# A Nanobody Interface on the Helices of Skp

## The covered surface

The nanobody examined here covers a largely helical surface of Skp, a bacterial molecular chaperone. Aromatic and aliphatic side chains form a nonpolar patch, interspersed with glutamine and asparagine and bordered by charged residues.

The target sequence is: MKKMVLTAAAAIFATWSVGAFADHVGVVDMKAIFTSSPKVKEIKAQLEKQFDPQKEHLQKMAQALQLDVQNYQKNKTVMNKKELSDAQEKITKQEDAFREGQSQFQQDIFKAQNDQLQQFMESVKSAVAIVAKKDQLDLVIPSNDVLYTKDTMDITKAVLENLK

The starting nanobody sequence is: QVQLVESGGGLVQPGGSLRLSCAASGFLFSYFRMTWVRQAPGKGPEWIADITPGGSTYRDDSTKGRFTISRDNAKNTLYLQMTSLKPEDTALYYCTAANPLYLDGYEGPGFRGPGTQVTVSS

The predicted pose of the binder on its target:
Amino acid sequence: MKKMVLTAAAAIFATWSVGAFADHVGVVDMKAIFTSSPKVKEIKAQLEKQFDPQKEHLQKMAQALQLDVQNYQKNKTVMNKKELSDAQEKITKQEDAFREGQSQFQQDIFKAQNDQLQQFMESVKSAVAIVAKKDQLDLVIPSNDVLYTKDTMDITKAVLENLK
Amino acid sequence: QVQLVESGGGLVQPGGSLRLSCAASGFLFSYFRMTWVRQAPGKGPEWIADITPGGSTYRDDSTKGRFTISRDNAKNTLYLQMTSLKPEDTALYYCTAANPLYLDGYEGPGFRGPGTQVTVSS
């Protein structure tokens, strides 16, 4: 006989849904990527090996030209007309060949560096994607666009470990 | 093909202003340090300003406060805003690009554009 007194305990359950805050941002120091990556060091070594023969050839051309100009300047007052003409023609041909070779070298190495940069940046993007997936990042930006970041947002070391 | 093409030069009176542009193509412009250089007739090249990929700028003291370097990576374009121009600013102005894979001892006097002439006279 009588009474169920249900005392409803007021459960203070402000269950706020933990909404996804879309702000998981990683930051990459691209200067450190280029200066510290073993892959960049390998690329630079490969480019040096590729272009060493052309660099050495241009250096030899420059040395030969310098010697011929020095000999001309030293001896021109005792040269006959044929000797002067022959020396001037040789020096002009050497200057033209050196200028053309230097221009071609600059074009070739700049193209090779740009092609390697493009391939390397594809590798960086892939490494960033691996790290971003692991760390559940929504966005990764380069640090040169950031005035301030916490150290925990810096993924540069993890990206370096995934390059190669 | 790699190209740098300068524009915006011309004849201007002392105290005038000009905006130079350097249009880049054929390379990953946004990763390059860019530089403005000028060369007056019979003189060596004179460095004016650098800008990093991220937009940090470095300027020569003699033109500081008159010249401002900027870049638009979306348009692959480098700029030099010049104000309070003086006759001694008369020169050929050109841009250069520094590759982040630079090999010390393998690049020559620099990959540059043909330049744009700036002439300051009354």

Numbering runs sequentially along each chain, without an antibody scheme. Every structure and outcome reflects a computational prediction of the interface, and none is a laboratory measurement.

At the start, the binder's first antigen-binding loop, CDR1, lies over Skp's Phe110, Asn114, Leu117, Gln118 and Met121. CDR3 stretches from Skp's Phe34 and Leu117, past Gln113, to the charged Glu48, Asp52 and Lys55, while CDR2 sits at the margin. Each round makes one or more swaps in the parent sequence, the best design up to that point, and is judged against it.

## CDR2 and the start of CDR3

Round 1 puts aspartate in place of Gly54, a CDR2 residue that only grazes Asn144 in a loop of Skp. Predicted affinity rises, and the variant becomes the parent sequence. The aspartate rests against Asn144, while binder Asn99 gains a hydrogen bond to the backbone of Skp's Gln113. Either contact may contribute.

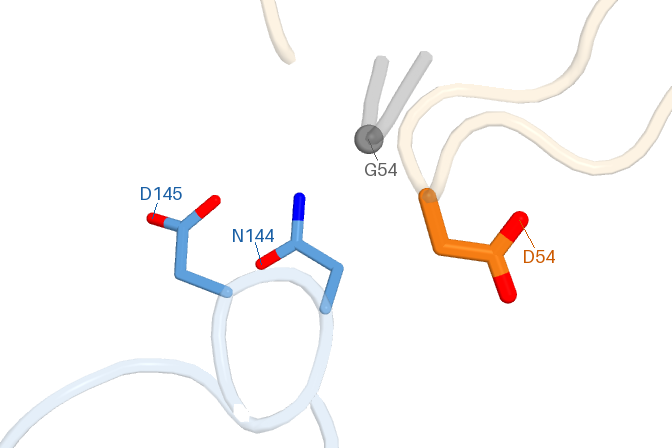
Aspartate in place of Gly54, with the old residue in gray, the new side chain in orange, and Skp's Asn144 and Asp145 in blue. Only one of the repeated predictions is pictured each time, with dashes for its possible hydrogen bonds; some don't hold up in repeat predictions, and the text doesn't count them.

Round 2 tries serine in place of Asn99, the CDR3 residue that lies against Skp's Gln113 and bonds to its backbone. The swap is predicted to strengthen binding greatly and is carried forward. Serine still touches Gln113, though without the hydrogen bond. Binder Ala97 now meets Skp's Phe110, binder Leu101 exchanges contact with Skp's Val40 for Gln113, and binder Asp54 eases away from Skp's Asn144. The smaller side chain plausibly lets CDR3 settle better against the helix.

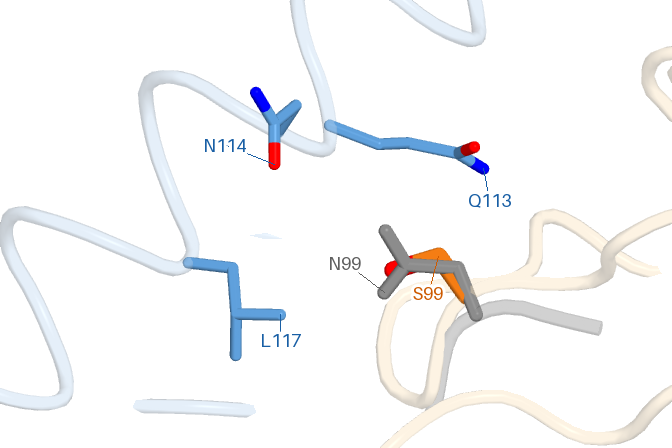
Serine in place of Asn99, beside Skp's Gln113, Asn114 and Leu117.

## The margins of the site

In round 3, the swap is alanine in place of Gly26, whose backbone in CDR1 forms a hydrogen bond with Skp's Asn114. Predicted affinity is essentially unchanged, so the parent sequence stands. The bond persists, and the backbone of binder Leu28 also bonds to Asn114, a contact that comes and goes among variants. The added methyl group seems to offer little where the backbone does the work.

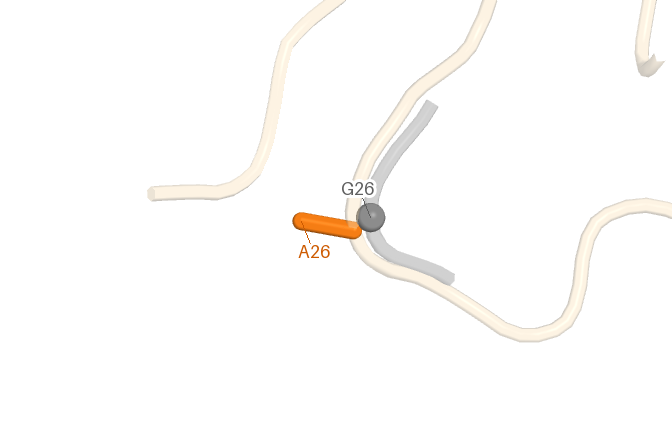
Alanine in place of Gly26, with no Skp residue near enough to be drawn.

Round 4 combines leucine in place of Asp54 with phenylalanine in place of Tyr102. The aspartate only brushes Skp's Asn144, and the CDR3 tyrosine scarcely reaches Skp's Lys44 and Gln113. Together the swaps are predicted to impair binding, and neither is kept. Leucine makes fuller contact with Asn144, while phenylalanine remains peripheral. Losing polar groups at the rim may be unfavorable, but the contacts neither explain the decline nor single out a swap.

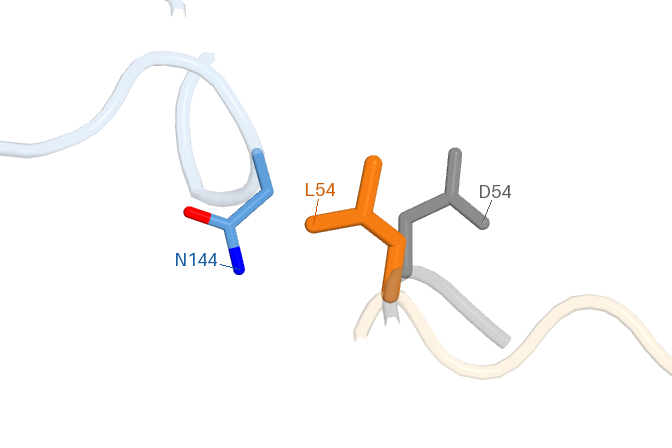
Leucine in place of Asp54, next to Skp's Asn144.

## CDR3 across the helices

Round 5 introduces methionine in place of Pro100, which sits against Skp's Phe34 and Leu117. Predicted affinity falls sharply, and proline stays. Methionine keeps Phe34 but loses Leu117, which binder Tyr31 now touches. The compact proline ring probably both fits this nonpolar spot and restrains the loop, as a flexible chain cannot.

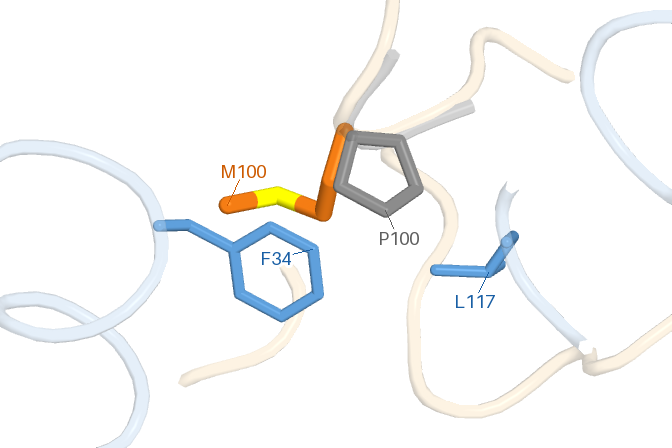
Methionine in place of Pro100, with Skp's Phe34 and Leu117.

Round 6 tests asparagine in place of Gly105, whose backbone bonds to Skp's Lys55. The swap is predicted to leave binding about the same and is not adopted. Asparagine preserves that bond and adds one to Skp's Glu48. The new bond may only repay the cost of separating both polar groups from water.

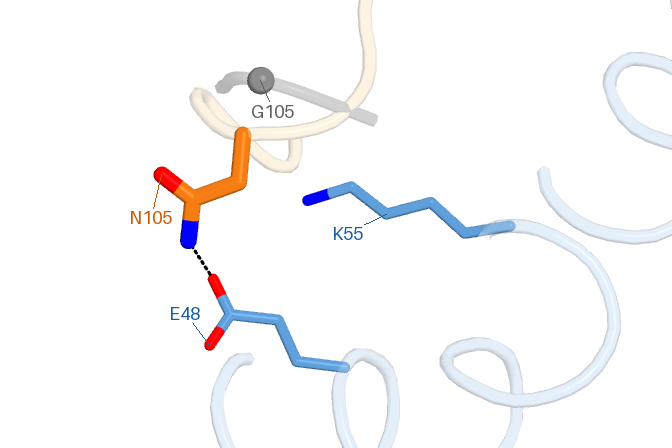
Asparagine in place of Gly105, near Skp's Glu48 and Lys55.

Round 7 pairs glutamate in place of Ser99, which contacts Skp's Gln113, with aspartate in place of Gly110, which skims Skp's Gln106. The pair is predicted to destabilize the complex severely and is dropped. Although the aspartate makes a backbone hydrogen bond with Gln106, the glutamate all but leaves Gln113 and the nanobody shifts. Binder Gly26, Pro100 and Leu101 lose their respective contacts with Skp's Asn114, Phe34 and Ile43. A long, charged residue may fit poorly at position 99, but the two effects cannot be separated.

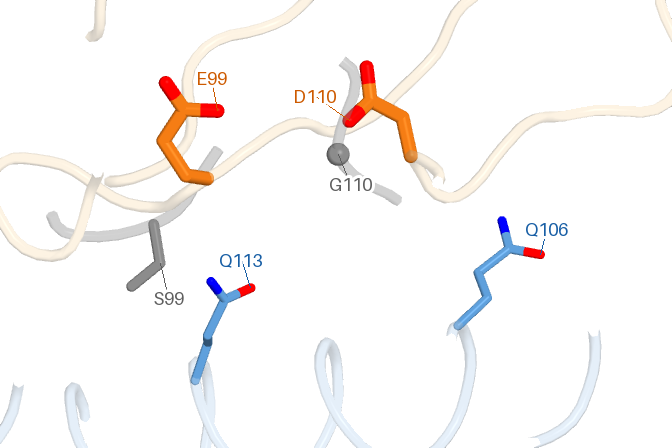
Glutamate in place of Ser99 and aspartate in place of Gly110, with Skp's Gln106 and Gln113.

At the base of CDR3, round 8 puts valine in place of Ala97, which touches Skp's Phe110. Predicted affinity is much lower, so alanine remains. Valine also touches Phe110, while binder Leu103 loses Skp's Glu48. This small change in contacts hardly accounts for the penalty; the branched side chain may crowd the foot of the loop.

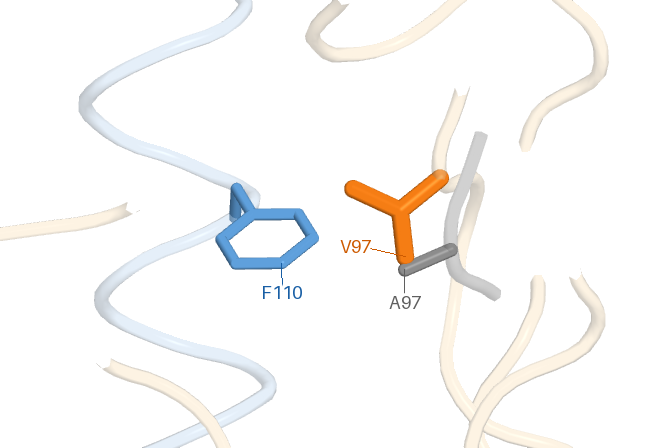
Valine in place of Ala97, against Skp's Phe110.

## The rim of CDR2 and CDR3

Round 9 restores glycine in place of Asp54, which in this parent sequence hardly reaches Skp's Asn144. Predicted affinity holds steady, and aspartate is retained. Glycine is similarly detached, and binder Leu28 picks up Skp's Met121. The advantage of aspartate in round 1 thus appears to depend on context, fading once serine occupies position 99.

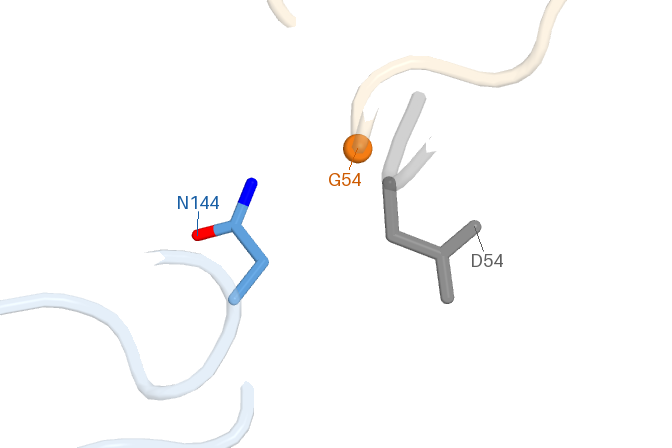
Glycine in place of Asp54, near Skp's Asn144.

Round 10 brings arginine in place of Tyr102 and alanine in place of Gly110. The tyrosine has only glancing contact with Skp's Lys44 and Gln113, as does the glycine with Skp's Gln106. The combination is predicted to improve binding, and both swaps enter the parent sequence. The new residues remain just as peripheral. Elsewhere, binder Leu28, Asp54 and Leu101 regain Skp's Asn114, Asn144 and Val40, respectively, while binder Gly105 loses its bond to Skp's Lys55 and binder Tyr106 sits less closely against Skp's Asp52. An indirect effect on loop shape is plausible, and neither swap can be credited alone.

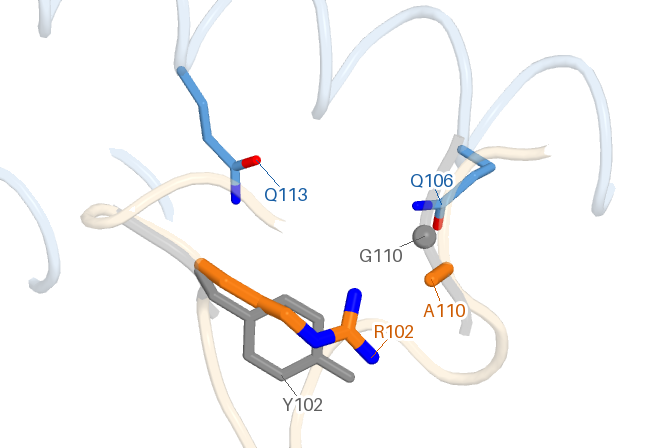
Arginine in place of Tyr102 and alanine in place of Gly110, with Skp's Gln106 and Gln113.

## Around Skp's Gln113 and Leu117

Round 11 places leucine in CDR1 in place of Tyr31, which covers Skp's Phe34, Leu117 and Met121. The swap is predicted to weaken binding and is set aside. Leucine reaches the same residues, but other contacts lapse, including those of binder Leu28 with Skp's Asn114 and binder Leu101 with Skp's Val40. The broad aromatic ring may seat the loops better than leucine does.

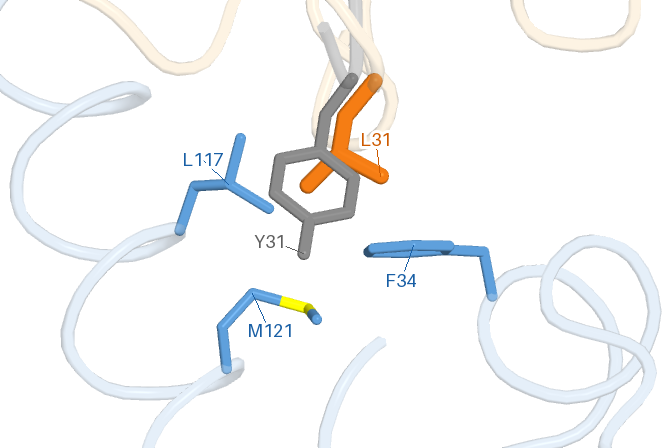
Leucine in place of Tyr31, among Skp's Phe34, Leu117 and Met121.

Round 12 tries serine in place of Glu107, a CDR3 residue that lies along Skp's Ile109 and hydrogen-bonds to its Gln113. Predicted affinity falls, leaving the parent sequence as it is. Serine makes no lasting target contact, binder Leu101 loses its backbone bond to Gln113, and binder Tyr106 parts from Skp's Glu48. A new salt bridge between binder Asp104 and Skp's Lys44 does not compensate. Serine is probably too short to sustain the bonding around Gln113.

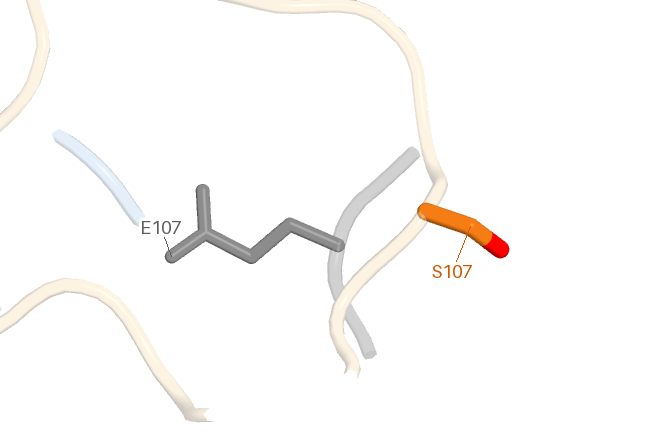
Serine in place of Glu107, with the old binder laid onto the new pose and no Skp residue close enough to draw.

Round 13 has glycine in place of Leu28, whose side chain meets Skp's Leu117 and Gln118 and whose backbone bonds to Skp's Asn114. This is predicted to destabilize the complex, and leucine is kept. The backbone bond survives but the side-chain contacts vanish, suggesting that nonpolar coverage of the helix matters in its own right.

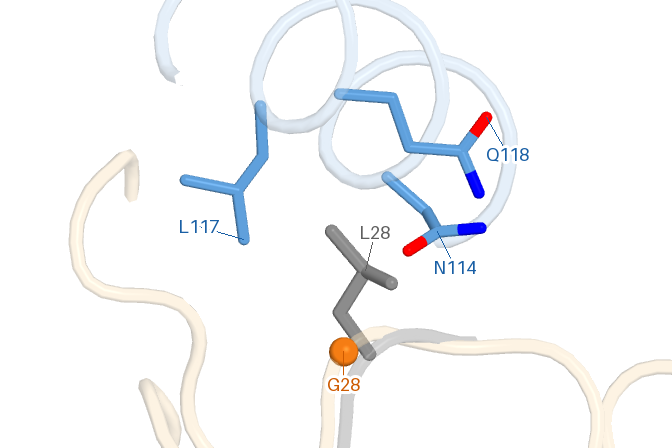
Glycine in place of Leu28, with Skp's Asn114, Leu117 and Gln118.

Round 14 joins histidine in place of Phe27 with glutamate in place of Leu101. The phenylalanine rests on Skp's Phe110 and Asn114. The leucine nestles among Skp's Val40, Ile43, Gln113, Gln116 and Leu117, its backbone bonded to Gln113. Predicted affinity is far lower, and both swaps are discarded. The variant cannot be placed reliably on Skp, so its contacts are unknown. Burying a charge in a largely nonpolar pocket is a likely cause, though the more polar histidine may also contribute.

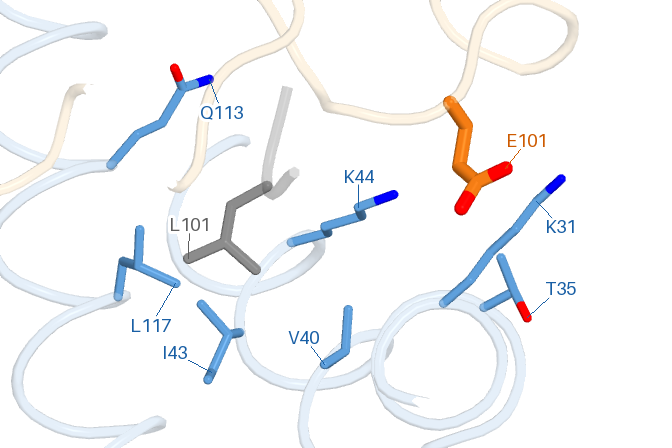
Glutamate in place of Leu101, with the variant laid onto the earlier design's pose among Skp's Lys31, Thr35, Val40, Ile43, Lys44, Gln113 and Leu117.

## The aromatic contacts of CDR3

Round 15 combines arginine in place of Ser99, which touches Skp's Gln113, with phenylalanine in place of Tyr106. The tyrosine lies against Skp's Glu48, Phe51, Lys55 and Ile109, with hydrogen bonds to Glu48, Asp52 and Lys55. The swaps are predicted to impair binding severely and are not retained. Phenylalanine occupies the same site without those bonds. Arginine still touches Gln113, but binder Pro100 loses Skp's Phe34 and Leu117. The missing hydroxyl, crowding at position 99, or both could be responsible.

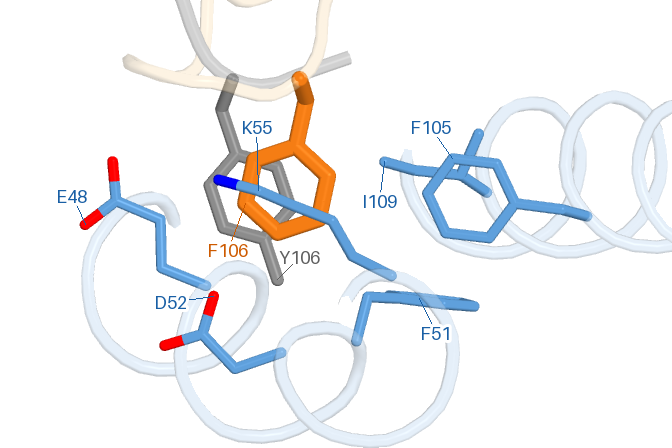
Phenylalanine in place of Tyr106, with Skp's Glu48, Phe51, Asp52, Lys55, Phe105 and Ile109.

Round 16 tests tyrosine in place of Phe111, which leans on Skp's Gln106 and Phe110. There is no appreciable change in predicted affinity, and phenylalanine stays. Tyrosine keeps these contacts and also reaches Skp's Gln107, so the ring common to both residues probably supplies what matters.

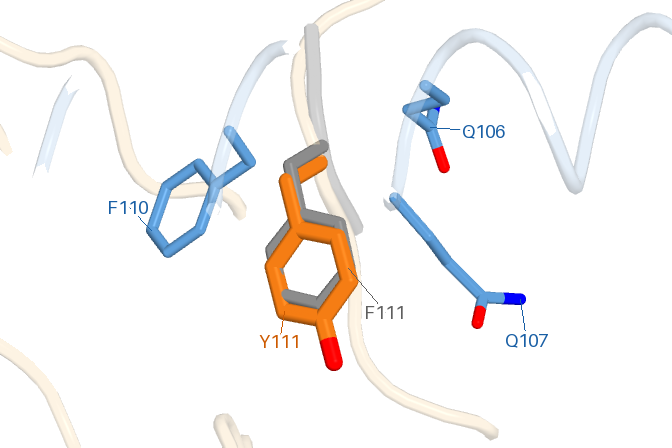
Tyrosine in place of Phe111, beside Skp's Gln106, Gln107 and Phe110.

Round 17 puts leucine in place of Phe111, again replacing the ring that meets Skp's Gln106 and Phe110. Predicted affinity is lower, and the swap is rejected. Leucine holds Phe110 but loses Gln106, and binder Glu107 parts from Skp's Ile109. An aromatic ring appears to span this surface better than the smaller aliphatic group.

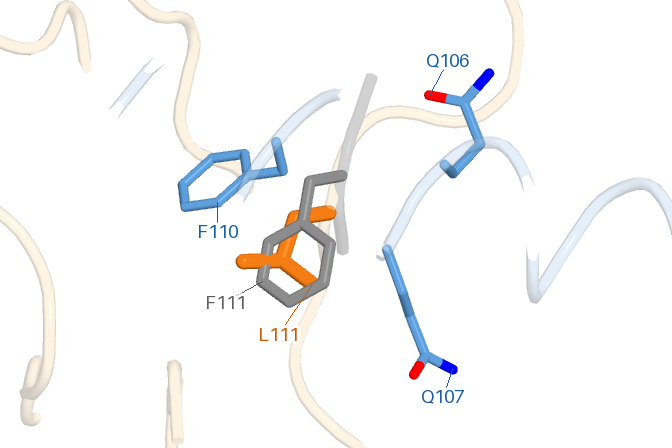
Leucine in place of Phe111, beside Skp's Gln106, Gln107 and Phe110.

## The interface as a whole

The best design is the one from round 10, with a predicted affinity far higher than that of the start. It carries aspartate in place of Gly54, serine in place of Asn99, arginine in place of Tyr102 and alanine in place of Gly110.

Its sequence is: QVQLVESGGGLVQPGGSLRLSCAASGFLFSYFRMTWVRQAPGKGPEWIADITPDGSTYRDDSTKGRFTISRDNAKNTLYLQMTSLKPEDTALYYCTAASPLRLDGYEGPAFRGPGTQVTVSS

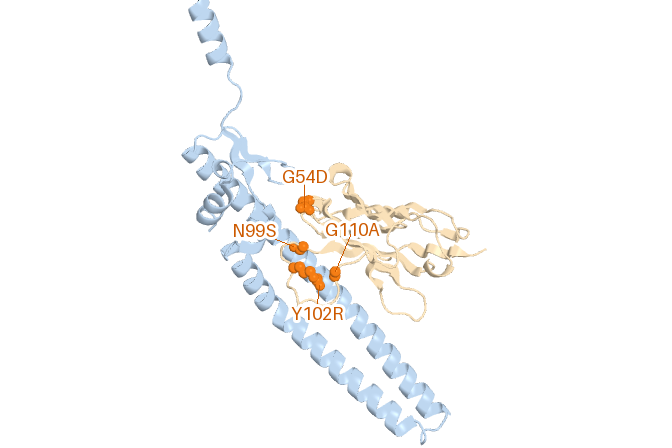
The whole final complex, with Skp in pale blue, the nanobody in pale orange and the side chains that differ from the start as orange spheres.

The predictions favor a binder that covers Skp's nonpolar patch with closely fitting side chains. Around Skp's Phe34 and Leu117, this means leucine at binder position 28, tyrosine at 31 and proline at 100. Against Skp's Phe110, it means a small alanine at binder position 97 and an aromatic ring at 111. Binder Phe27 and Leu101 also appear to carry the interface, although they are varied only together.

At Skp's Gln113, the predictions favor a small serine at binder position 99, the clearest single gain, and a glutamate at 107 long enough to form a hydrogen bond. Binder Tyr106 seems to suit the charged border by offering both a ring and a hydroxyl, again on the evidence of a paired swap. At the rim, binder Arg102 and Ala110 are favored as a pair, while positions 26, 54 and 105 tolerate some variation.

The changes to avoid are added bulk at 97, loss of the proline at 100, smaller side chains at 28, 31, 107 or 111, and probably long or charged residues at 99 and a charge at 101. An extra polar contact at the edge does not reliably raise predicted affinity, which seems to depend more on how well CDR1 and CDR3 sit against the helices.